# Reading a minibinder's interface with an AraC family regulator

The target is an AraC family transcriptional regulator from Chryseobacterium, or possibly one domain of it. The binding site is a largely helical surface that mixes hydrophobic and charged side chains.

Target sequence: MNKLHEMRNENSFSSFMGLIEILQILAQSDEVKELNTEDTRIKWFLNDKIRMGTIYDYIHENYDKAPNVNVIAENVNLSTPAFCRYFKKQTNMTFTDFVNNYRINQAKLLLLQNAVITEVGFQVGFESLSYFNKLFKKYIGETPSAFKKKHLSKIAN

Starting binder, 93 residues: PSVEEVERVGLEFFLAFVAGNKKKMKEIYPILKRYIEEWVEENKGKISPPLADAMKDMLDVSRKVIKGEADSSELSRALLRLEFFFRYFLHSQ

Predicted structure:
């Protein structure tokens, strides 16, 4: 919430942040809960919010290790096949694709902090430098080397 | 549109949705749609494709709920997907 609040002072980005923040507050509001305490819409929303939050937290905390789809499925009381269908339905991405994308974006942030290119792929959980380079180019649009050179030379100026 | 205007429009739309007030949702929807579409265009190079898709899907599902072509659970799911990818977007900055 502090990061959301700090970003609210930016133009149109802050306006959209405000909308999302309001939706989150209303989902947890006692006033809204009182209006719809027996309404299944609020109950389903809150239950799915908890599940989606659990899934996100697991990925955030474990992306750089070997995240196990069987573990997260168990944590949200689903069979592994049911979890995979649920995650795909909710995010339009497979679990594997999302984790890889998450790792690449974390690698991007590390490269902006001058991390060593040959090490960053392993730091974010890849087991192969060639696979890391392939996915980085796929998701970021340029090689890790080109990305680091372009953005760090801008900082040095 | 100001941050306060976007927040007020979003609040009124969500409250109408929770209350099942489709008439009120229909009145607010064009304004909400315009604000979100303008934001997506202004931030085209900053936002991730999944977040942009989640915002547009939320608008499409909202329209369908207003017209009776989708149920309220579909909009609830669209809102959660939007929240998920917005949180992801924040952690990617």
């Amino acid at each position: 919430m502090n990061k959301l609040h700090e970003m609210r002072n930016e133009n149109s980005f802050s306006s959209f942040m405000g909308l999302i923040e309001i939706l989150q507050i209303l989902a947890q509001s006692d006033e809204v809960k009182e209006l719809n305490t027996e309404d299944t819409r609020i109950k389903w929303f809150l239950n799915d919010k908890i599940r989606m939050g659990t899934i996100y937290d697991y990925i955030h905390e474990n992306y750089d290790k070997a995240p196990n789809v069987n573990v997260i499925a168990e944590n949200v009381n689903l069979s592994t096949p049911a979890f995979c269908r649920y995650f795909k339905k909710q995010t339009n991405m497979t679990f594997t694709d999302f984790v890889n994308n998450y790792r690449i974006n974390q690698a991007k942030l590390l490269l902006l902090q001058n991390a060593v290119i040959t090490e960053v792929g392993f730091q974010v959980g890849f087991e192969s430098l060639s696979y890391f380079n392939k996915l980085f180019k796929k998701y970021i649009g340029e090689t890790p080397s080109a990305f680091k050179k372009k953005h760090l030379s801008k900082i040095a100026n | 549109p100001s941050v306060e205007e976007v927040e007020r429009v979003g609040l009124e739309f969500f409250l109408a949705f929770v209350a099942g007030n489709k008439k009120k949702m229909k009145e607010i929807y064009p304004i909400l749609k315009r604000y979100i579409e303008e934001w997506v265009e202004e931030n085209k190079g900053k936002i991730s494709p999944p977040l942009a898709d989640a915002m547009k899907d939320m608008l499409d599902v909202s329209r369908k709920v207003i017209k009776g072509e989708a149920d309220s659970s579909e909009l609830s799911r669209a809102l959660l997907r939007l929240e998920f990818f917005f949180r992801y977007f924040l952690h990617s900055q």

All structures here are computed, so every effect on binding is a prediction rather than a measurement. Each variant is compared with the template, the best design so far. Swaps and positions always refer to the binder.

## Helix 4 and the start of helix 1

On helix 4, H91 hydrogen-bonds to the target's Y56 and Q106 and rests against its H60. Is H to Y at position 91 a good or bad idea for binding?

Prediction: Bad; computed affinity falls sharply. No reliable pose emerges, perhaps because the larger ring crowds this spot.

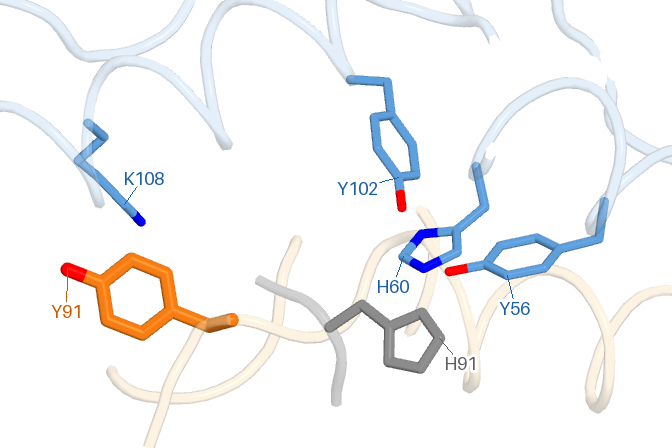
H to Y at position 91, laid onto the template's pose near target Y56, H60 and Y102, with the old side chain gray, the new one orange and target residues blue. Here and below, any dashes link polar atoms that lie close in one sampled model; only those that persist from model to model count as bonds in the text.

E83, also on helix 4, hydrogen-bonds to target Q24 and forms a salt bridge with target K49. How would binding shift with E to N at position 83?

Prediction: It would likely weaken, and the pose becomes uncertain. A short, neutral amide may supply neither charge pairing nor useful packing.

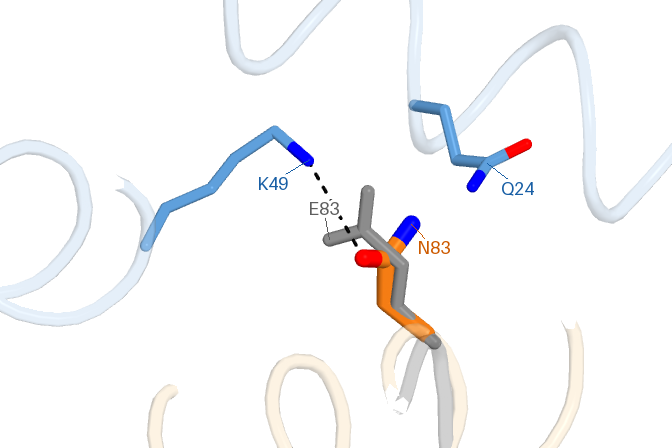
E to N at position 83, with target Q24 and K49.

S92, at the tip of helix 4, only grazes target N105, K108 and L109. Would S to D at position 92 make the binder bind any differently?

Prediction: Yes, more weakly in the model. The pose moves, D92 brushes target M7, and binder W39 loses its hydrogen bond to target S12. Such faint contacts at position 92 do not explain the decline.

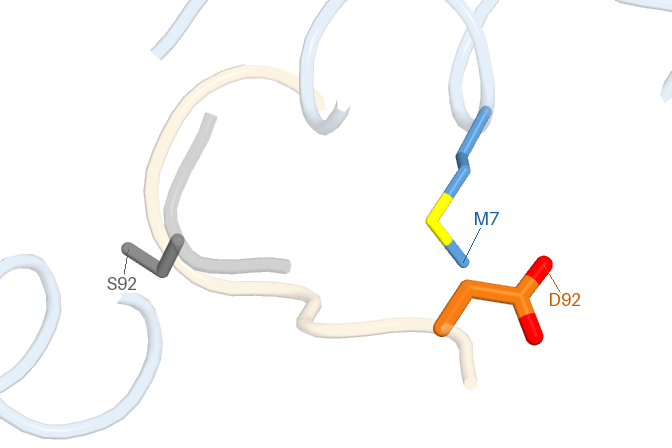
S to D at position 92 near target M7, with the old binder laid onto the new pose.

On helix 4, R77 lies against target Q90 and the like-charged K89. Y88 packs against target F98 and Y102 and hydrogen-bonds to N101, Y102 and N105. Would I regret ordering R to S at position 77 with Y to E at position 88?

Prediction: Probably; modelled binding is far worse, with no dependable pose. Losing the ring is a plausible cause, but the swaps cannot be separated.

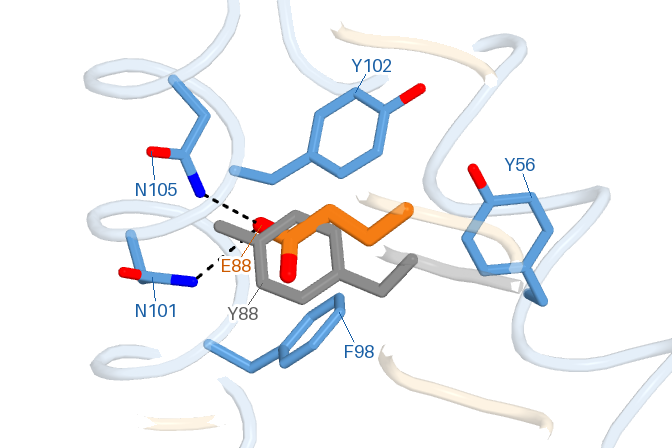
Y to E at position 88, with target F98, N101, Y102 and N105.

On helix 1, E7 forms a salt bridge with target R8 and touches target G18 and I22. Is E to Y at position 7 a good or bad idea?

Prediction: Bad; expected binding drops. Y7 meets target L19 and I22, but the salt bridge goes and binder L11 leaves target L26. The ring may disturb the packing around it.

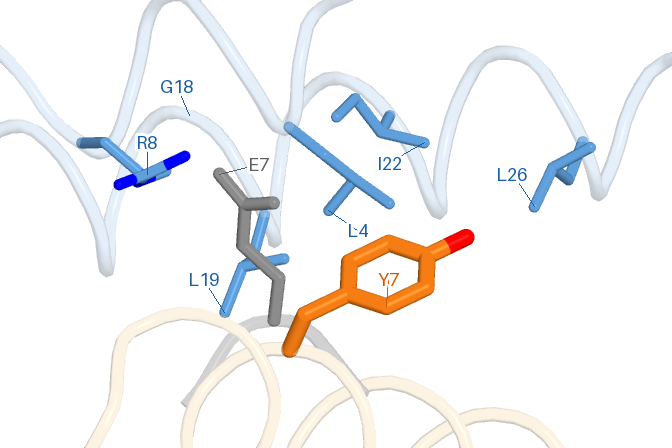
E to Y at position 7, with target R8, G18, L19 and I22.

## Helix 4 along the target's aromatic patch

Y88 sits against target F98 and Y102, and H91 against target Y56 and H60. How would binding shift with Y to N at position 88 plus H to K at position 91?

Prediction: It would likely weaken greatly. The model cannot place the binder with confidence. Both rings and their packing are removed, so either swap could be responsible.

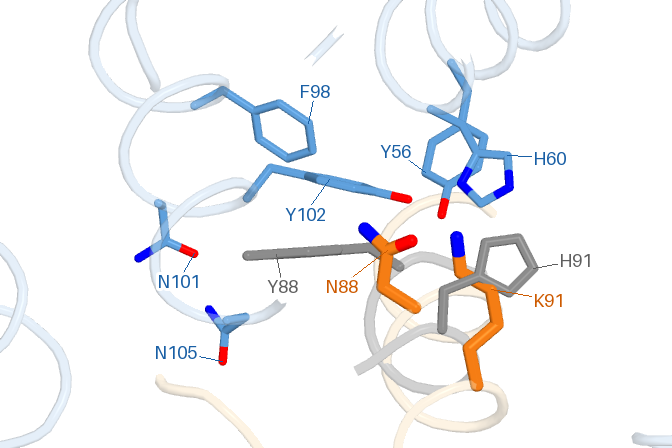
Y to N at position 88 and H to K at position 91, laid onto the template's pose near target Y56, H60, F98 and Y102.

H91 contacts target Y56, H60 and Q106. Would H to D at position 91 change binding?

Prediction: Yes, it is expected to strengthen, and this variant becomes the template. D91 keeps only the hydrogen bond to target Y56. Elsewhere, binder V18 gains one to target N36, while binder E7 loses its salt bridge. A compact carboxylate may suit the tyrosine's hydroxyl better than a ring or a long cation does.

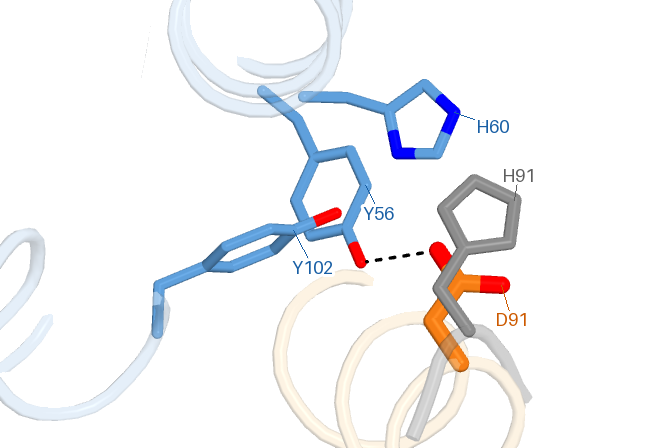
H to D at position 91, with target Y56, H60 and Y102.

F85, on helix 4, nestles against target T91, M93 and F98. Would I regret ordering F to Y at position 85?

Prediction: No, modelled binding improves, and the swap joins the template. The ring leaves target M93 but still meets T91 and F98, and it now hydrogen-bonds to the backbone of T91. The added hydroxyl probably accounts for the gain.

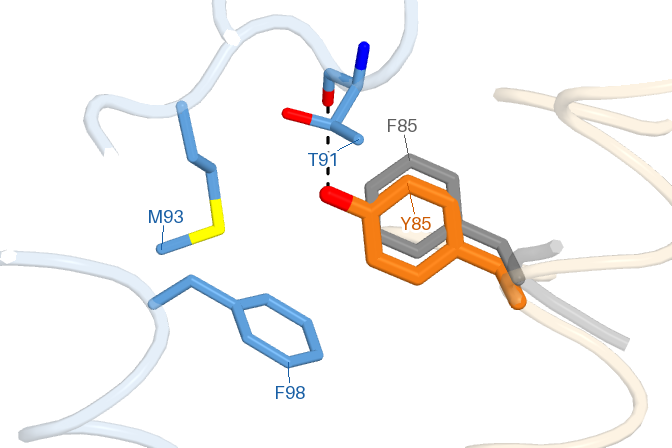
F to Y at position 85, with target T91, M93 and F98.

Y88 now packs against target Y56, F98 and Y102, with hydrogen bonds to N105 and the backbones of N101 and Y102. Is Y to F at position 88 a good or bad idea?

Prediction: Bad; computed affinity plunges. F88 keeps the packing and adds target I59, but the hydrogen bonds vanish. The pose moves, and binder R87 parts from target D57. The hydroxyl seems to hold the helix in register.

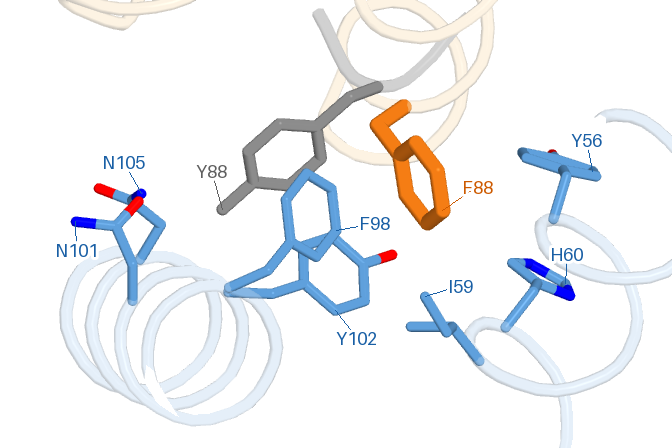
Y to F at position 88, with target I59, F98, N101, Y102 and N105.

R77 still lies against target K89 and Q90, and Y88 retains its packing and hydrogen bonds. How would binding shift with R to T at position 77 plus Y to F at position 88?

Prediction: It would likely weaken greatly. T77 scarcely reaches either target residue, and F88 again packs without hydrogen bonding. Removing the like charge does not rescue F88.

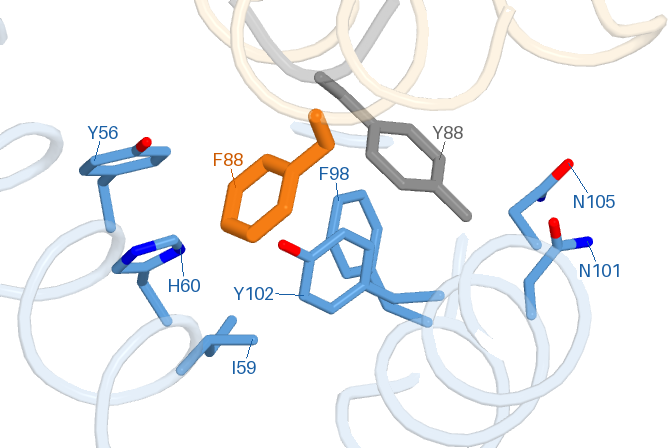
Y to F at position 88 in the paired variant, with target F98, N101, Y102 and N105.

## The hydrophobic face and neighboring charges

On helix 1, L11 skims target I22, while L90 on helix 4 leans on target F13. Would L to Q at position 11 with L to M at position 90 change binding?

Prediction: Yes, it is expected to be far weaker, and no trustworthy pose is found. Glutamine may sit poorly beside a greasy surface, though neither swap is isolated.

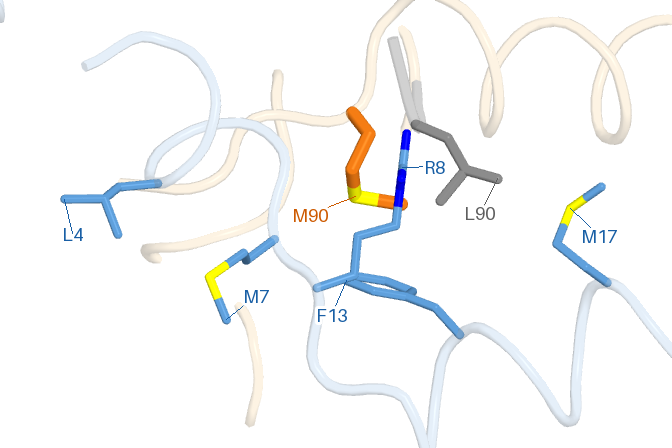
L to M at position 90, with target L4, M7, F13 and M17.

R87, on helix 4, rests on target Y56 and forms a salt bridge with target D57. Would I regret ordering R to E at position 87?

Prediction: Probably; modelled binding is much worse. E87 hardly reaches Y56, and the salt bridge is gone. The reversed charge presumably repels D57.

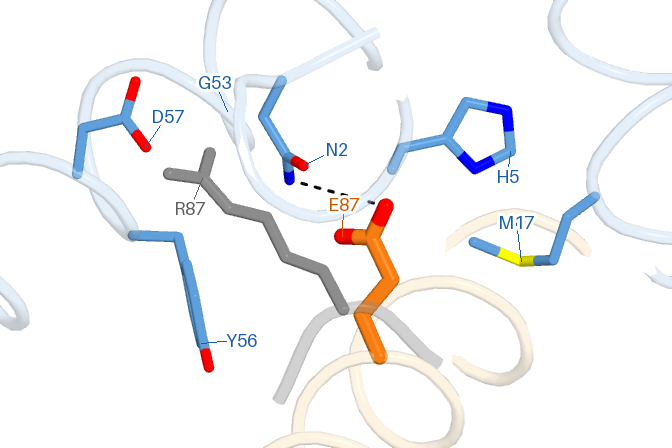
R to E at position 87, with target Y56 and D57.

V65, on helix 3, has no lasting target contact. E83 now touches target I20 and pairs with target K49. Is V to A at position 65 with E to M at position 83 a good or bad idea?

Prediction: Good; computed affinity rises greatly, and both swaps enter the template. A65 also makes no lasting contact, while M83 packs against target I22, F45 and K49. The pose shifts, bringing binder L11 against target I25 and F45. A long nonpolar side chain may fill space that asparagine cannot, but the gain belongs to the pair.

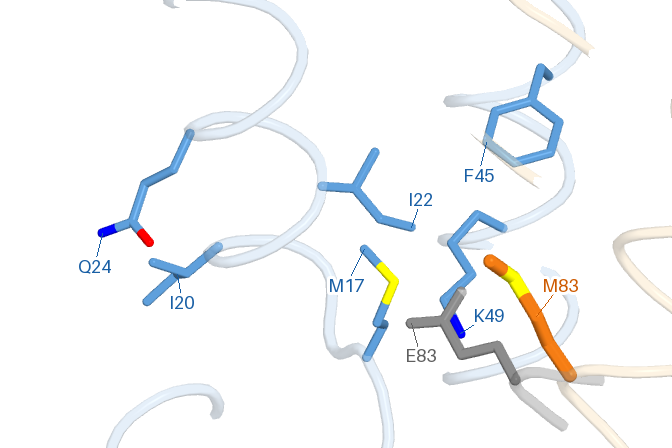
E to M at position 83, with target I22, F45 and K49.

Y85 packs against target T91 and F98 and hydrogen-bonds to the T91 backbone. How would binding shift with Y to L at position 85?

Prediction: It would likely weaken. L85 only brushes F98, and binder R81 loses its hydrogen bonds to the backbones of target K89 and Q90. Leucine apparently lacks the reach of a ring, and it has no hydroxyl.

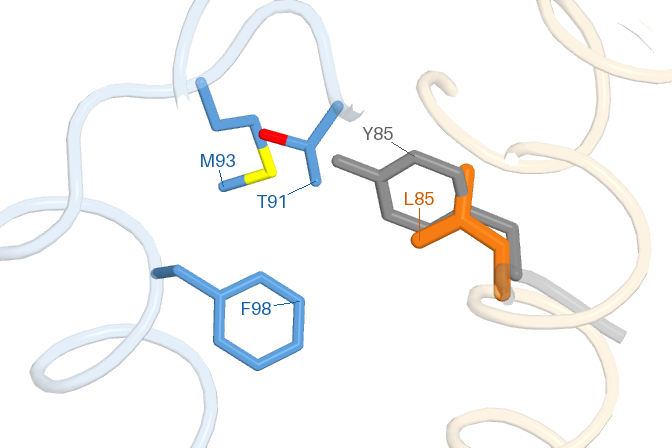
Y to L at position 85, with target T91, M93 and F98.

L80, on helix 4, tucks against target F45, D48 and K49. Would L to Y at position 80 change binding?

Prediction: Yes, it is expected to be far weaker. The model settles on no convincing pose, possibly because tyrosine is too bulky here.

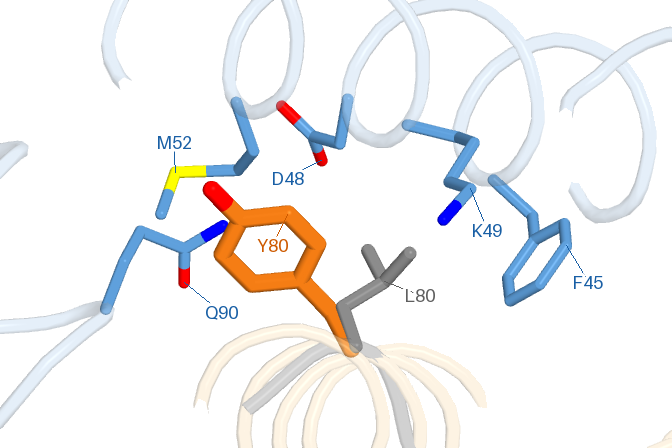
L to Y at position 80, laid onto the template's pose near target F45, D48 and K49.

## The whole interface

The best design carries V to A at position 65, E to M at position 83, F to Y at position 85 and H to D at position 91. It is predicted to bind far better than the starting binder, with a confidently modelled interface.

Final binder: PSVEEVERVGLEFFLAFVAGNKKKMKEIYPILKRYIEEWVEENKGKISPPLADAMKDMLDVSRKAIKGEADSSELSRALLRLMFYFRYFLDSQ

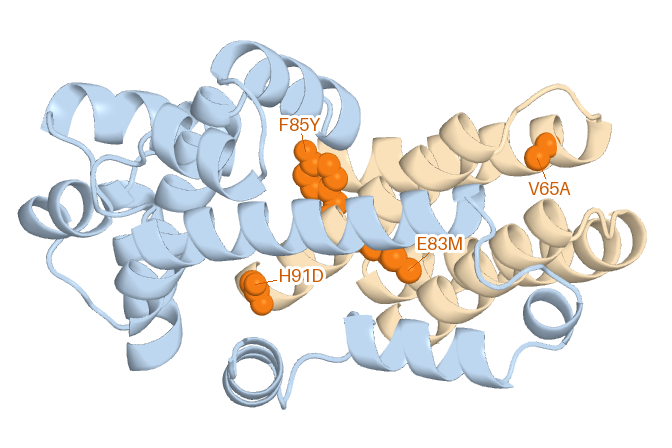
The final complex, with the target pale blue, the binder pale orange and side chains that differ from the start as orange spheres.

The predictions favor an interface carried by helix 4. They prefer tyrosines at positions 85 and 88, whose rings pack against target F98 while their hydroxyls reach the target's backbone. They also favor arginine at position 87 opposite target D57, and a compact aspartate at position 91 beside target Y56.

Around target F45, the favored side chains are nonpolar: leucine at position 80 and methionine at position 83, the latter tested only alongside alanine at position 65. Binder L11 and F84 add packing, though neither was varied alone.

The predictions argue against tyrosine at positions 7, 80 and 91, asparagine at position 83, leucine at position 85, and acids at positions 87 and 92. Every variant that gives up Y88 is predicted to bind far worse, even when the ring is kept.